# Stepwise substitution of a minibinder against a methyltransferase

The target is the methylated-DNA--[protein]-cysteine S-methyltransferase of *Spiribacter salinus*.

Target sequence: MPHIRIVDTPVSGSSERIQRDWQGPGGWMQLEGSPTALYRAHFSDRGPTPYSPAEPVPSPWHQADGWLDIALQGTALQRAVWQALTHIPFGSTISYSALARWVGRPTAVRAVASAVAANPLPVLLPCHRVIRHNGALGHYIAGTAVKRQLLECEHASDSEAS

Starting binder sequence, the first parent sequence: SNAALMQELLDILAPYEGFKDVEASDFRNPEHILDFLLGVYADDGEDPNESDYAGFRFVYDPEERTVTVTVVDESKADAETAAKASAVLRRLLQ

All structures and binding outcomes below are predictions, obtained by scoring modelled interfaces; none is measured.

## 1. E23Q and F27Y

Both substitutions fall in a binder loop. In the parent sequence, E23 makes slight contact with the target's T75, and F27 does the same with the target's S114. With E23Q and F27Y together, the predicted hold of the binder on the target loosens, and the parent sequence stands. The variant's interface is not modelled with confidence, so no new contacts can be read. The added hydroxyl of Y27 may suit this spot poorly, but the step does not separate it from the loss of charge at position 23.

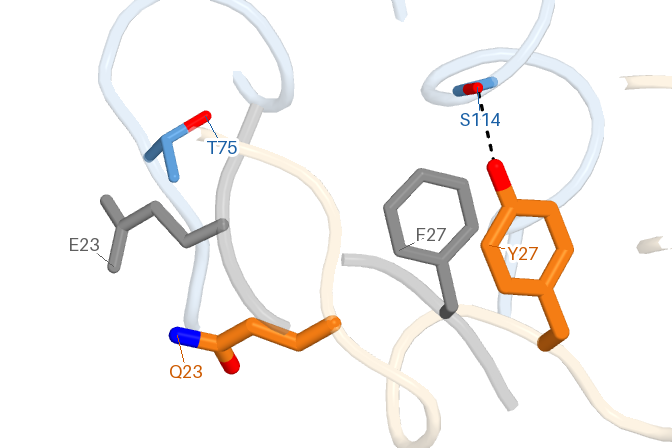
Close-up of F27Y and E23Q, with the old side chains in gray, the new ones in orange and the target's T75 and S114 in blue. Here and below, any dashes link polar atoms that lie close in one sampled model; a bond that most other predictions lack is treated as absent in the text.

## 2. D21Y, D26V and F27Y

Three loop residues change. D21 forms a salt bridge with the target's R105, D26 hydrogen-bonds to the target's Q78, and F27 grazes S114. Given D21Y, D26V and F27Y, the model would expect binding that is greatly diminished, and the parent sequence is kept. The modelled contacts are too uncertain to interpret. Two acids are lost near a target arginine, which probably costs favorable charge pairing, though the share of each substitution is unknown.

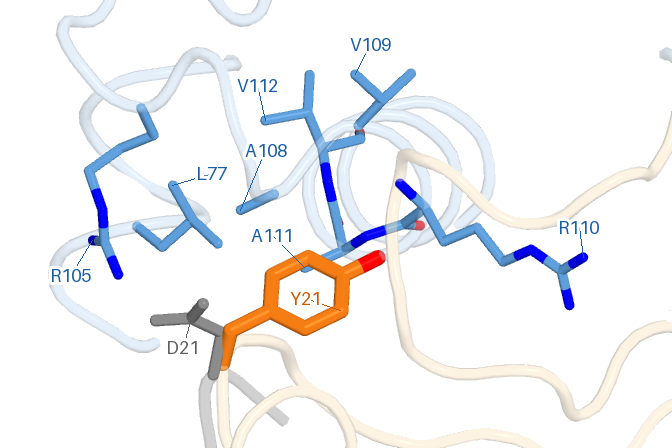
Close-up of D21Y, laid onto the pose of the earlier design, with the target's L77, R105, A108, V109, R110, A111 and V112.

## 3. Y53D

Y53 lies on the binder's first strand, where its side chain rests against the target's R110. The substitution is made alone. As a result of Y53D, predicted affinity decreases, and Y53 stays in the parent sequence. No reliable pose is available for D53. An acid might have been expected to suit an arginine, so the likelier reading is that the broad aromatic surface of tyrosine matters more here than a negative charge.

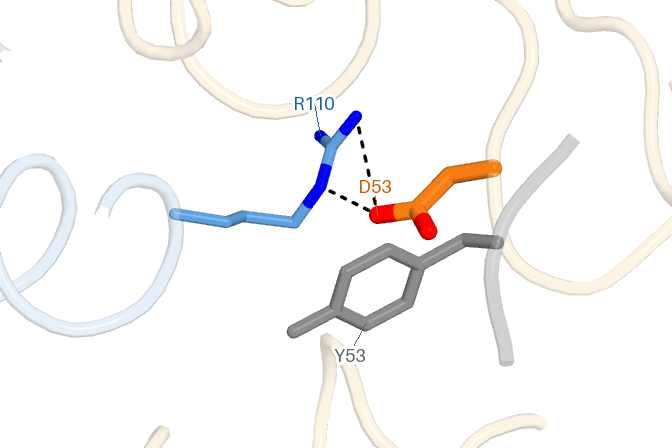
Close-up of Y53D beside the target's R110.

## 4. L38Y, G39R and A42I

These substitutions span the end of the binder's second helix and the loop after it. L38 touches the target's R110 lightly, and G39 lies at the margin of R110 and R132. A42 packs against R110 and gives a backbone hydrogen bond to R132. With L38Y, G39R and A42I, the hold on the target is predicted to loosen, and none is carried forward. The new interface cannot be described with confidence. R39 brings positive charge towards two target arginines, a plausible source of repulsion, but the added bulk at 38 and 42 could contribute equally.

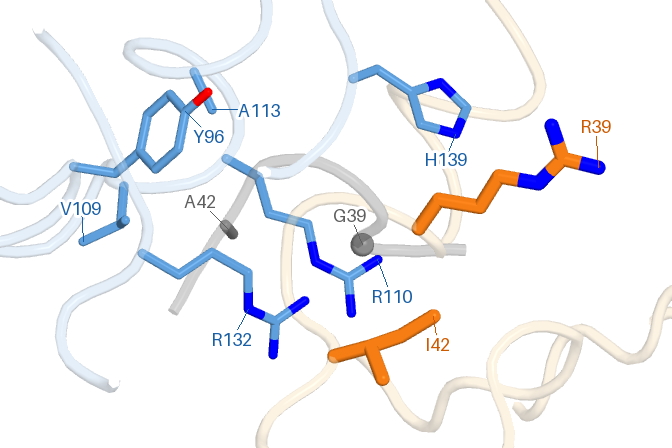
Close-up of A42I and G39R, laid onto the pose of the earlier design, with the target's Y96, V109, R110, A113, R132 and H139.

## 5. L38A, D52E and Y53V

All three binder residues are near the target's R110: L38 and D52 touch it only slightly, while Y53 packs against it. Given L38A, D52E and Y53V, the model would expect binding that is diminished, so the parent sequence is unchanged. The prediction gives no dependable contacts for the variant. Valine offers R110 a smaller, non-aromatic surface than tyrosine, which may explain part of the loss. The two neighboring changes prevent a firm assignment.

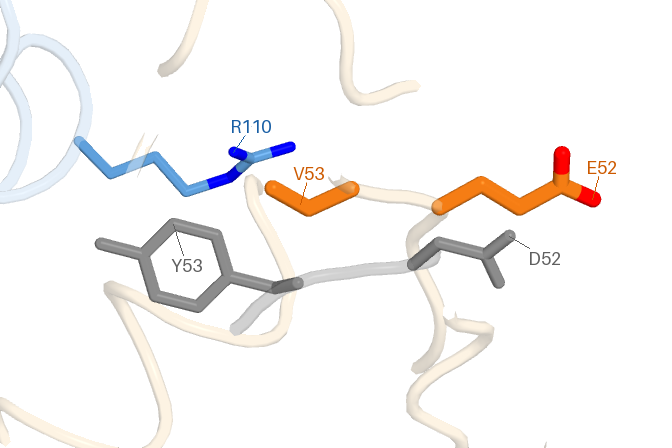
Close-up of Y53V and D52E near the target's R110.

## 6. V22F, E23L and Y41T

V22 packs on the target's A111, E23 lies at the edge of T75, and Y41 rests against A113, A117 and H139. All three are binder loop residues. As a result of V22F, E23L and Y41T, predicted affinity decreases greatly, and the substitutions are dropped. No trustworthy interface is modelled. Threonine is much smaller than tyrosine and lacks its ring, so lost packing at position 41 is one likely contributor among three.

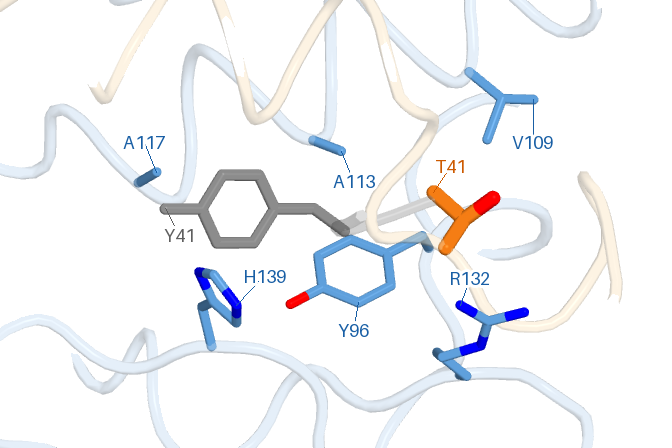
Close-up of Y41T, laid onto the pose of the earlier design, with the target's Y96, V109, A113, A117, R132 and H139.

## 7. H32Q and D43E

H32, on the second helix, hydrogen-bonds to the target's backbone at S114. D43, in the loop beyond, hydrogen-bonds to S97 and to the backbone of S97 and H133, and also packs against S97, R132 and H133. With H32Q and D43E, the predicted hold of the binder on the target tightens greatly, and both enter the parent sequence.

The pose shifts. Q32 hydrogen-bonds to Q78, packs on A118 and gives a backbone hydrogen bond to S114, whereas E43 keeps only slight contact with R132. D21 exchanges its salt bridge with R105 for a backbone hydrogen bond there and another hydrogen bond to T107. The polar amide of Q32 may favor the new arrangement, but the two substitutions are not tested apart.

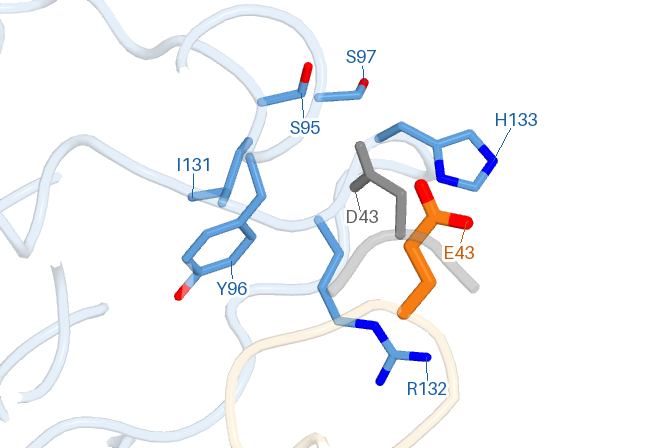
Close-up of D43E with the target's S95, Y96, S97, I131, R132 and H133.

## 8. L37E

L37 sits on the binder's second helix and gives a backbone hydrogen bond to the target's R110. It is replaced alone. Given L37E, the model would expect binding that is greatly diminished, and L37 is retained. The variant has no confident interface. The known contact runs through the backbone, so it does not explain why the side chain matters; replacing a nonpolar group with a charged one is presumably unfavorable in this setting.

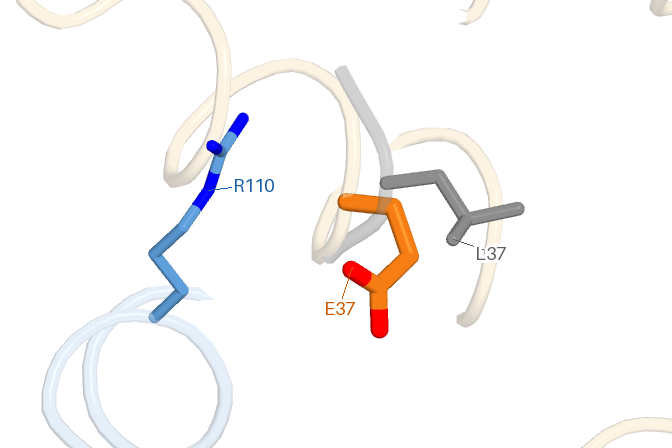
Close-up of L37E, laid onto the pose of the earlier design, with the target's R110.

## 9. D26L and Q32R

In the current parent sequence, D26 forms a salt bridge with the target's R105, packs on L77 and gives a backbone hydrogen bond to T75. Q32 has the contacts with Q78, S114 and A118 gained in Step 7. As a result of D26L and Q32R, predicted affinity decreases greatly, and neither is kept. No new contacts can be stated reliably. Leucine cannot pair with R105 as aspartate does, a likely part of the loss, while the effect of R32 remains unresolved.

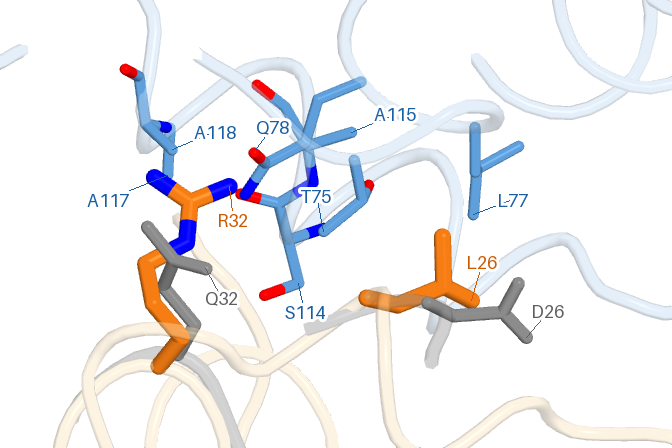
Close-up of D26L and Q32R, laid onto the pose of the earlier design, with the target's T75, L77, Q78, S114, A115, A117 and A118.

## 10. D21G, R28E and Q32E

D21 hydrogen-bonds to the target's T107 and, through its backbone, to R105. R28 packs on Q73, G74, T75 and Q78 and hydrogen-bonds to the backbone of Q73. Q32 contacts Q78, S114 and A118. With D21G, R28E and Q32E, the hold on the target is predicted to loosen greatly, and the parent sequence is retained.

G21 keeps the backbone bond to R105 but not the bond to T107. E28 packs on G74 and T75 and hydrogen-bonds to the backbone of T75, while E32 keeps its hydrogen bonds but loses A118. So many contacts survive, and some appear elsewhere, that the contacts do not explain the size of the loss.

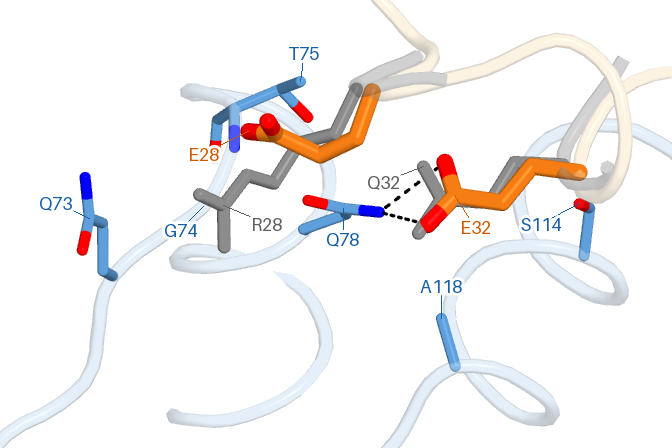
Close-up of R28E and Q32E with the target's Q73, G74, T75, Q78, S114 and A118.

## 11. R28N

The same loop arginine, R28, is now replaced alone; its contacts with the target's Q73, G74, T75 and Q78 are those of the previous step. Given R28N, the model would expect binding that is improved, and N28 joins the parent sequence. N28 makes a single hydrogen bond to Q78, fewer contacts than before, so contact number does not account for the gain. A smaller, uncharged polar side chain may simply be easier to accommodate here.

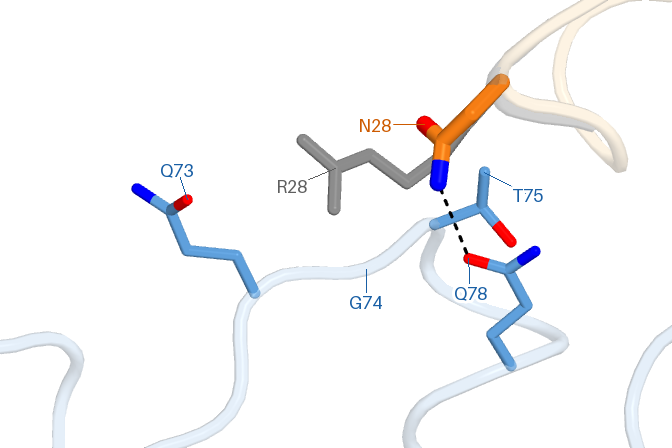
Close-up of R28N with the target's Q73, G74, T75 and Q78.

## 12. E17D, Q32D and E43D

E17 has no steady contact with the target. Q32 bonds to Q78 and S114 and packs on A118, and E43 only brushes R132. As a result of E17D, Q32D and E43D, predicted affinity increases, and all three are carried forward.

D32 keeps both hydrogen bonds but not the packing on A118. D43 packs on Y96 and hydrogen-bonds to S97 and to the backbone of H133. Elsewhere, Y41 gains a backbone hydrogen bond to Y96, while N28 loses its bond to Q78. The shorter acid at position 43 probably fits this polar pocket better than glutamate, but the gain cannot be assigned to it alone.

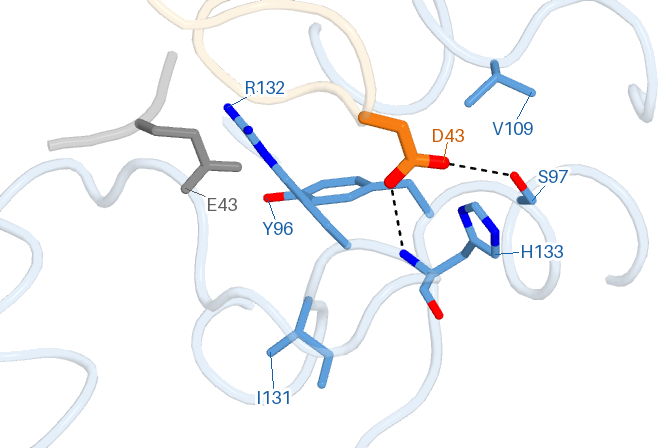
Close-up of E43D, with the old binder laid onto the new pose, and the target's Y96, S97, V109, I131, R132 and H133.

## 13. F27Y

F27 now packs on the target's A111, and it is the only residue replaced. With F27Y, the predicted hold of the binder on the target loosens greatly, and F27 remains. The new interface is not confidently modelled. Tyrosine differs from phenylalanine by one hydroxyl, so the likely problem is extra polarity and size beside a small, nonpolar alanine.

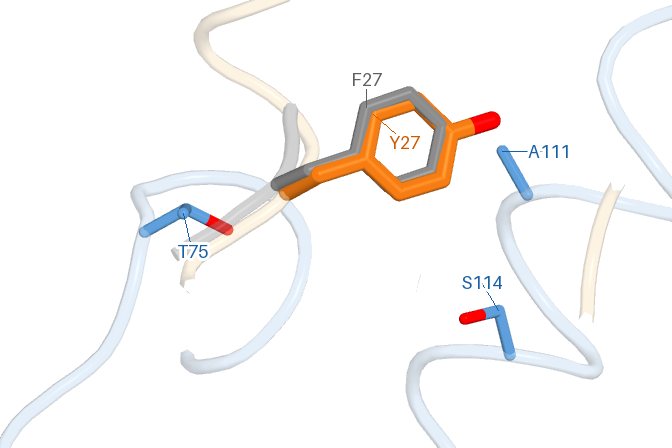
Close-up of F27Y with the target's T75, A111 and S114.

## 14. G39D

G39, in the loop after the second helix, makes only marginal contact with the target's R110. Given G39D, the model would expect binding that is essentially unaltered, and G39 is kept. D39 does pack on R110 and form a salt bridge with it. At the same time, Y41 loses its backbone hydrogen bond to Y96 and its packing on A117 and H139. The new charge pairing may therefore be offset by losses nearby.

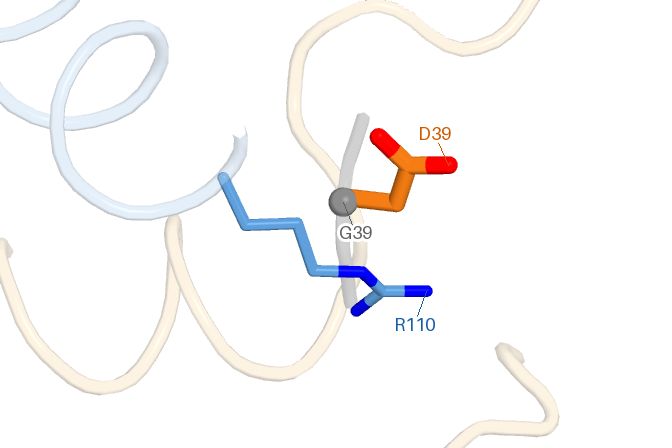
Close-up of G39D beside the target's R110.

## 15. F36E, E46R and S51K

F36 packs on the target's R110 and A111 and gives a backbone hydrogen bond to R110. E46 lightly touches R132 and H139, and S51 hydrogen-bonds to R110. As a result of F36E, E46R and S51K, predicted affinity decreases greatly, and the parent sequence is unchanged. The variant's contacts cannot be read with confidence. The step removes an aromatic surface and adds two positive charges near target arginines; both changes are plausibly harmful, but they are not separated.

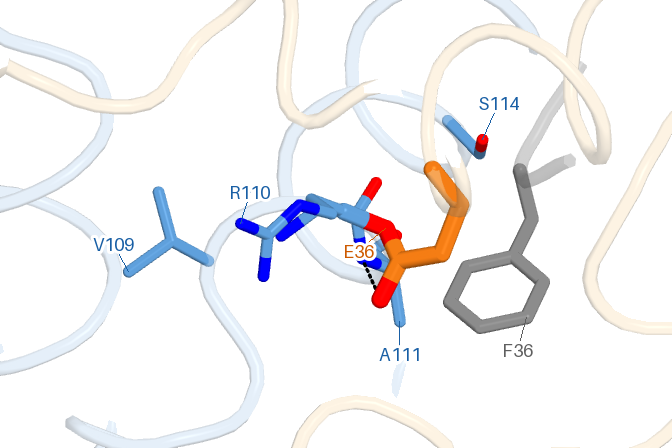
Close-up of F36E with the target's V109, R110, A111 and S114.

## 16. A42L, D43S and D44N

A42 packs on the target's R110 and gives a backbone hydrogen bond to R132. D43 contacts Y96, S97 and H133, and D44 forms a salt bridge with R110. With A42L, D43S and D44N, the hold on the target is predicted to loosen, and none is adopted.

L42 gains packing on Y96 and A113, but S43 keeps only faint contacts, and N44 exchanges the salt bridge for a hydrogen bond to R132. The extra nonpolar contact probably does not repay the loss of two acids.

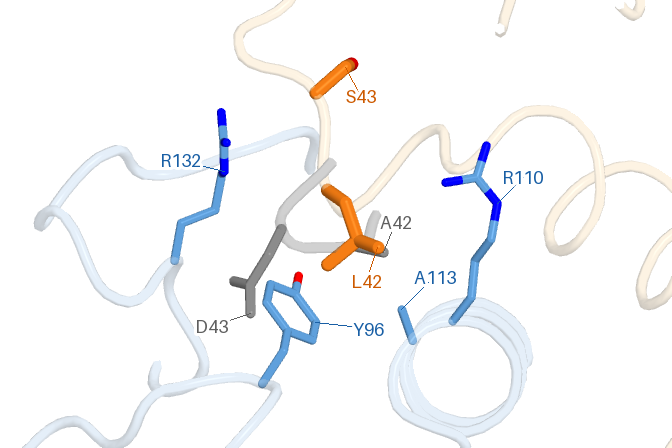
Close-up of D43S and A42L, with the old binder laid onto the new pose, and the target's Y96, R110, A113 and R132.

## The final sequence

The best design is the parent sequence established in Step 12. It differs from the starting binder by E17D, R28N and H32D, with D43 restored, and its predicted binding is far stronger.

Final binder sequence: SNAALMQELLDILAPYDGFKDVEASDFNNPEDILDFLLGVYADDGEDPNESDYAGFRFVYDPEERTVTVTVVDESKADAETAAKASAVLRRLLQ

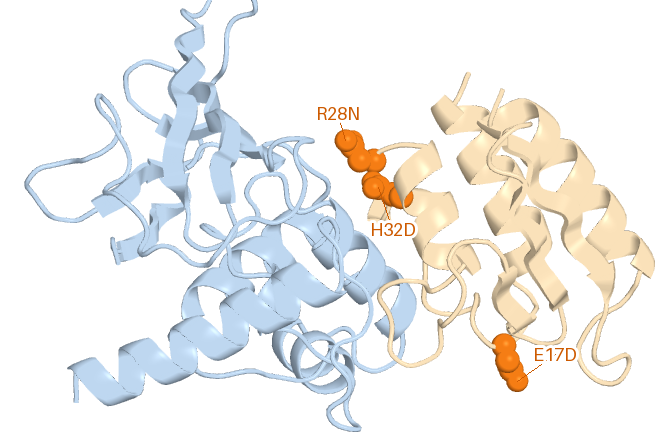
The whole final complex, with the target in pale blue, the binder in pale orange and the side chains that differ from the start as orange spheres.

## What this target wants from a binder

The predictions favor acids facing the target's arginines: D26 towards R105 and D44 towards R110. D21 also belongs to this acidic edge, although it finally bonds to T107 and to the backbone-linked partner R105. Every variant that removes one of these acids is predicted to bind worse, though always alongside other changes. More acid is not automatically better, since G39D gains a salt bridge without a predicted benefit.

Aromatic residues serve the surface around R110 and the small alanines. F27 has the clearest case, because tyrosine fails there even alone. Y53 should stay aromatic, as aspartate alone is worse. F36 and Y41 look similar, but their replacements are tested only in company. L37 should remain nonpolar, for reasons the contacts leave open.

Short polar side chains suit the remaining positions. Asparagine at 28 is favored over arginine by a single substitution. Aspartate at 32 and 43 accompanies the best prediction, but its separate contributions are unknown. The main things to avoid are a hydroxyl at 27, a charge at 37 and, more tentatively, added positive charge near R110 and R132.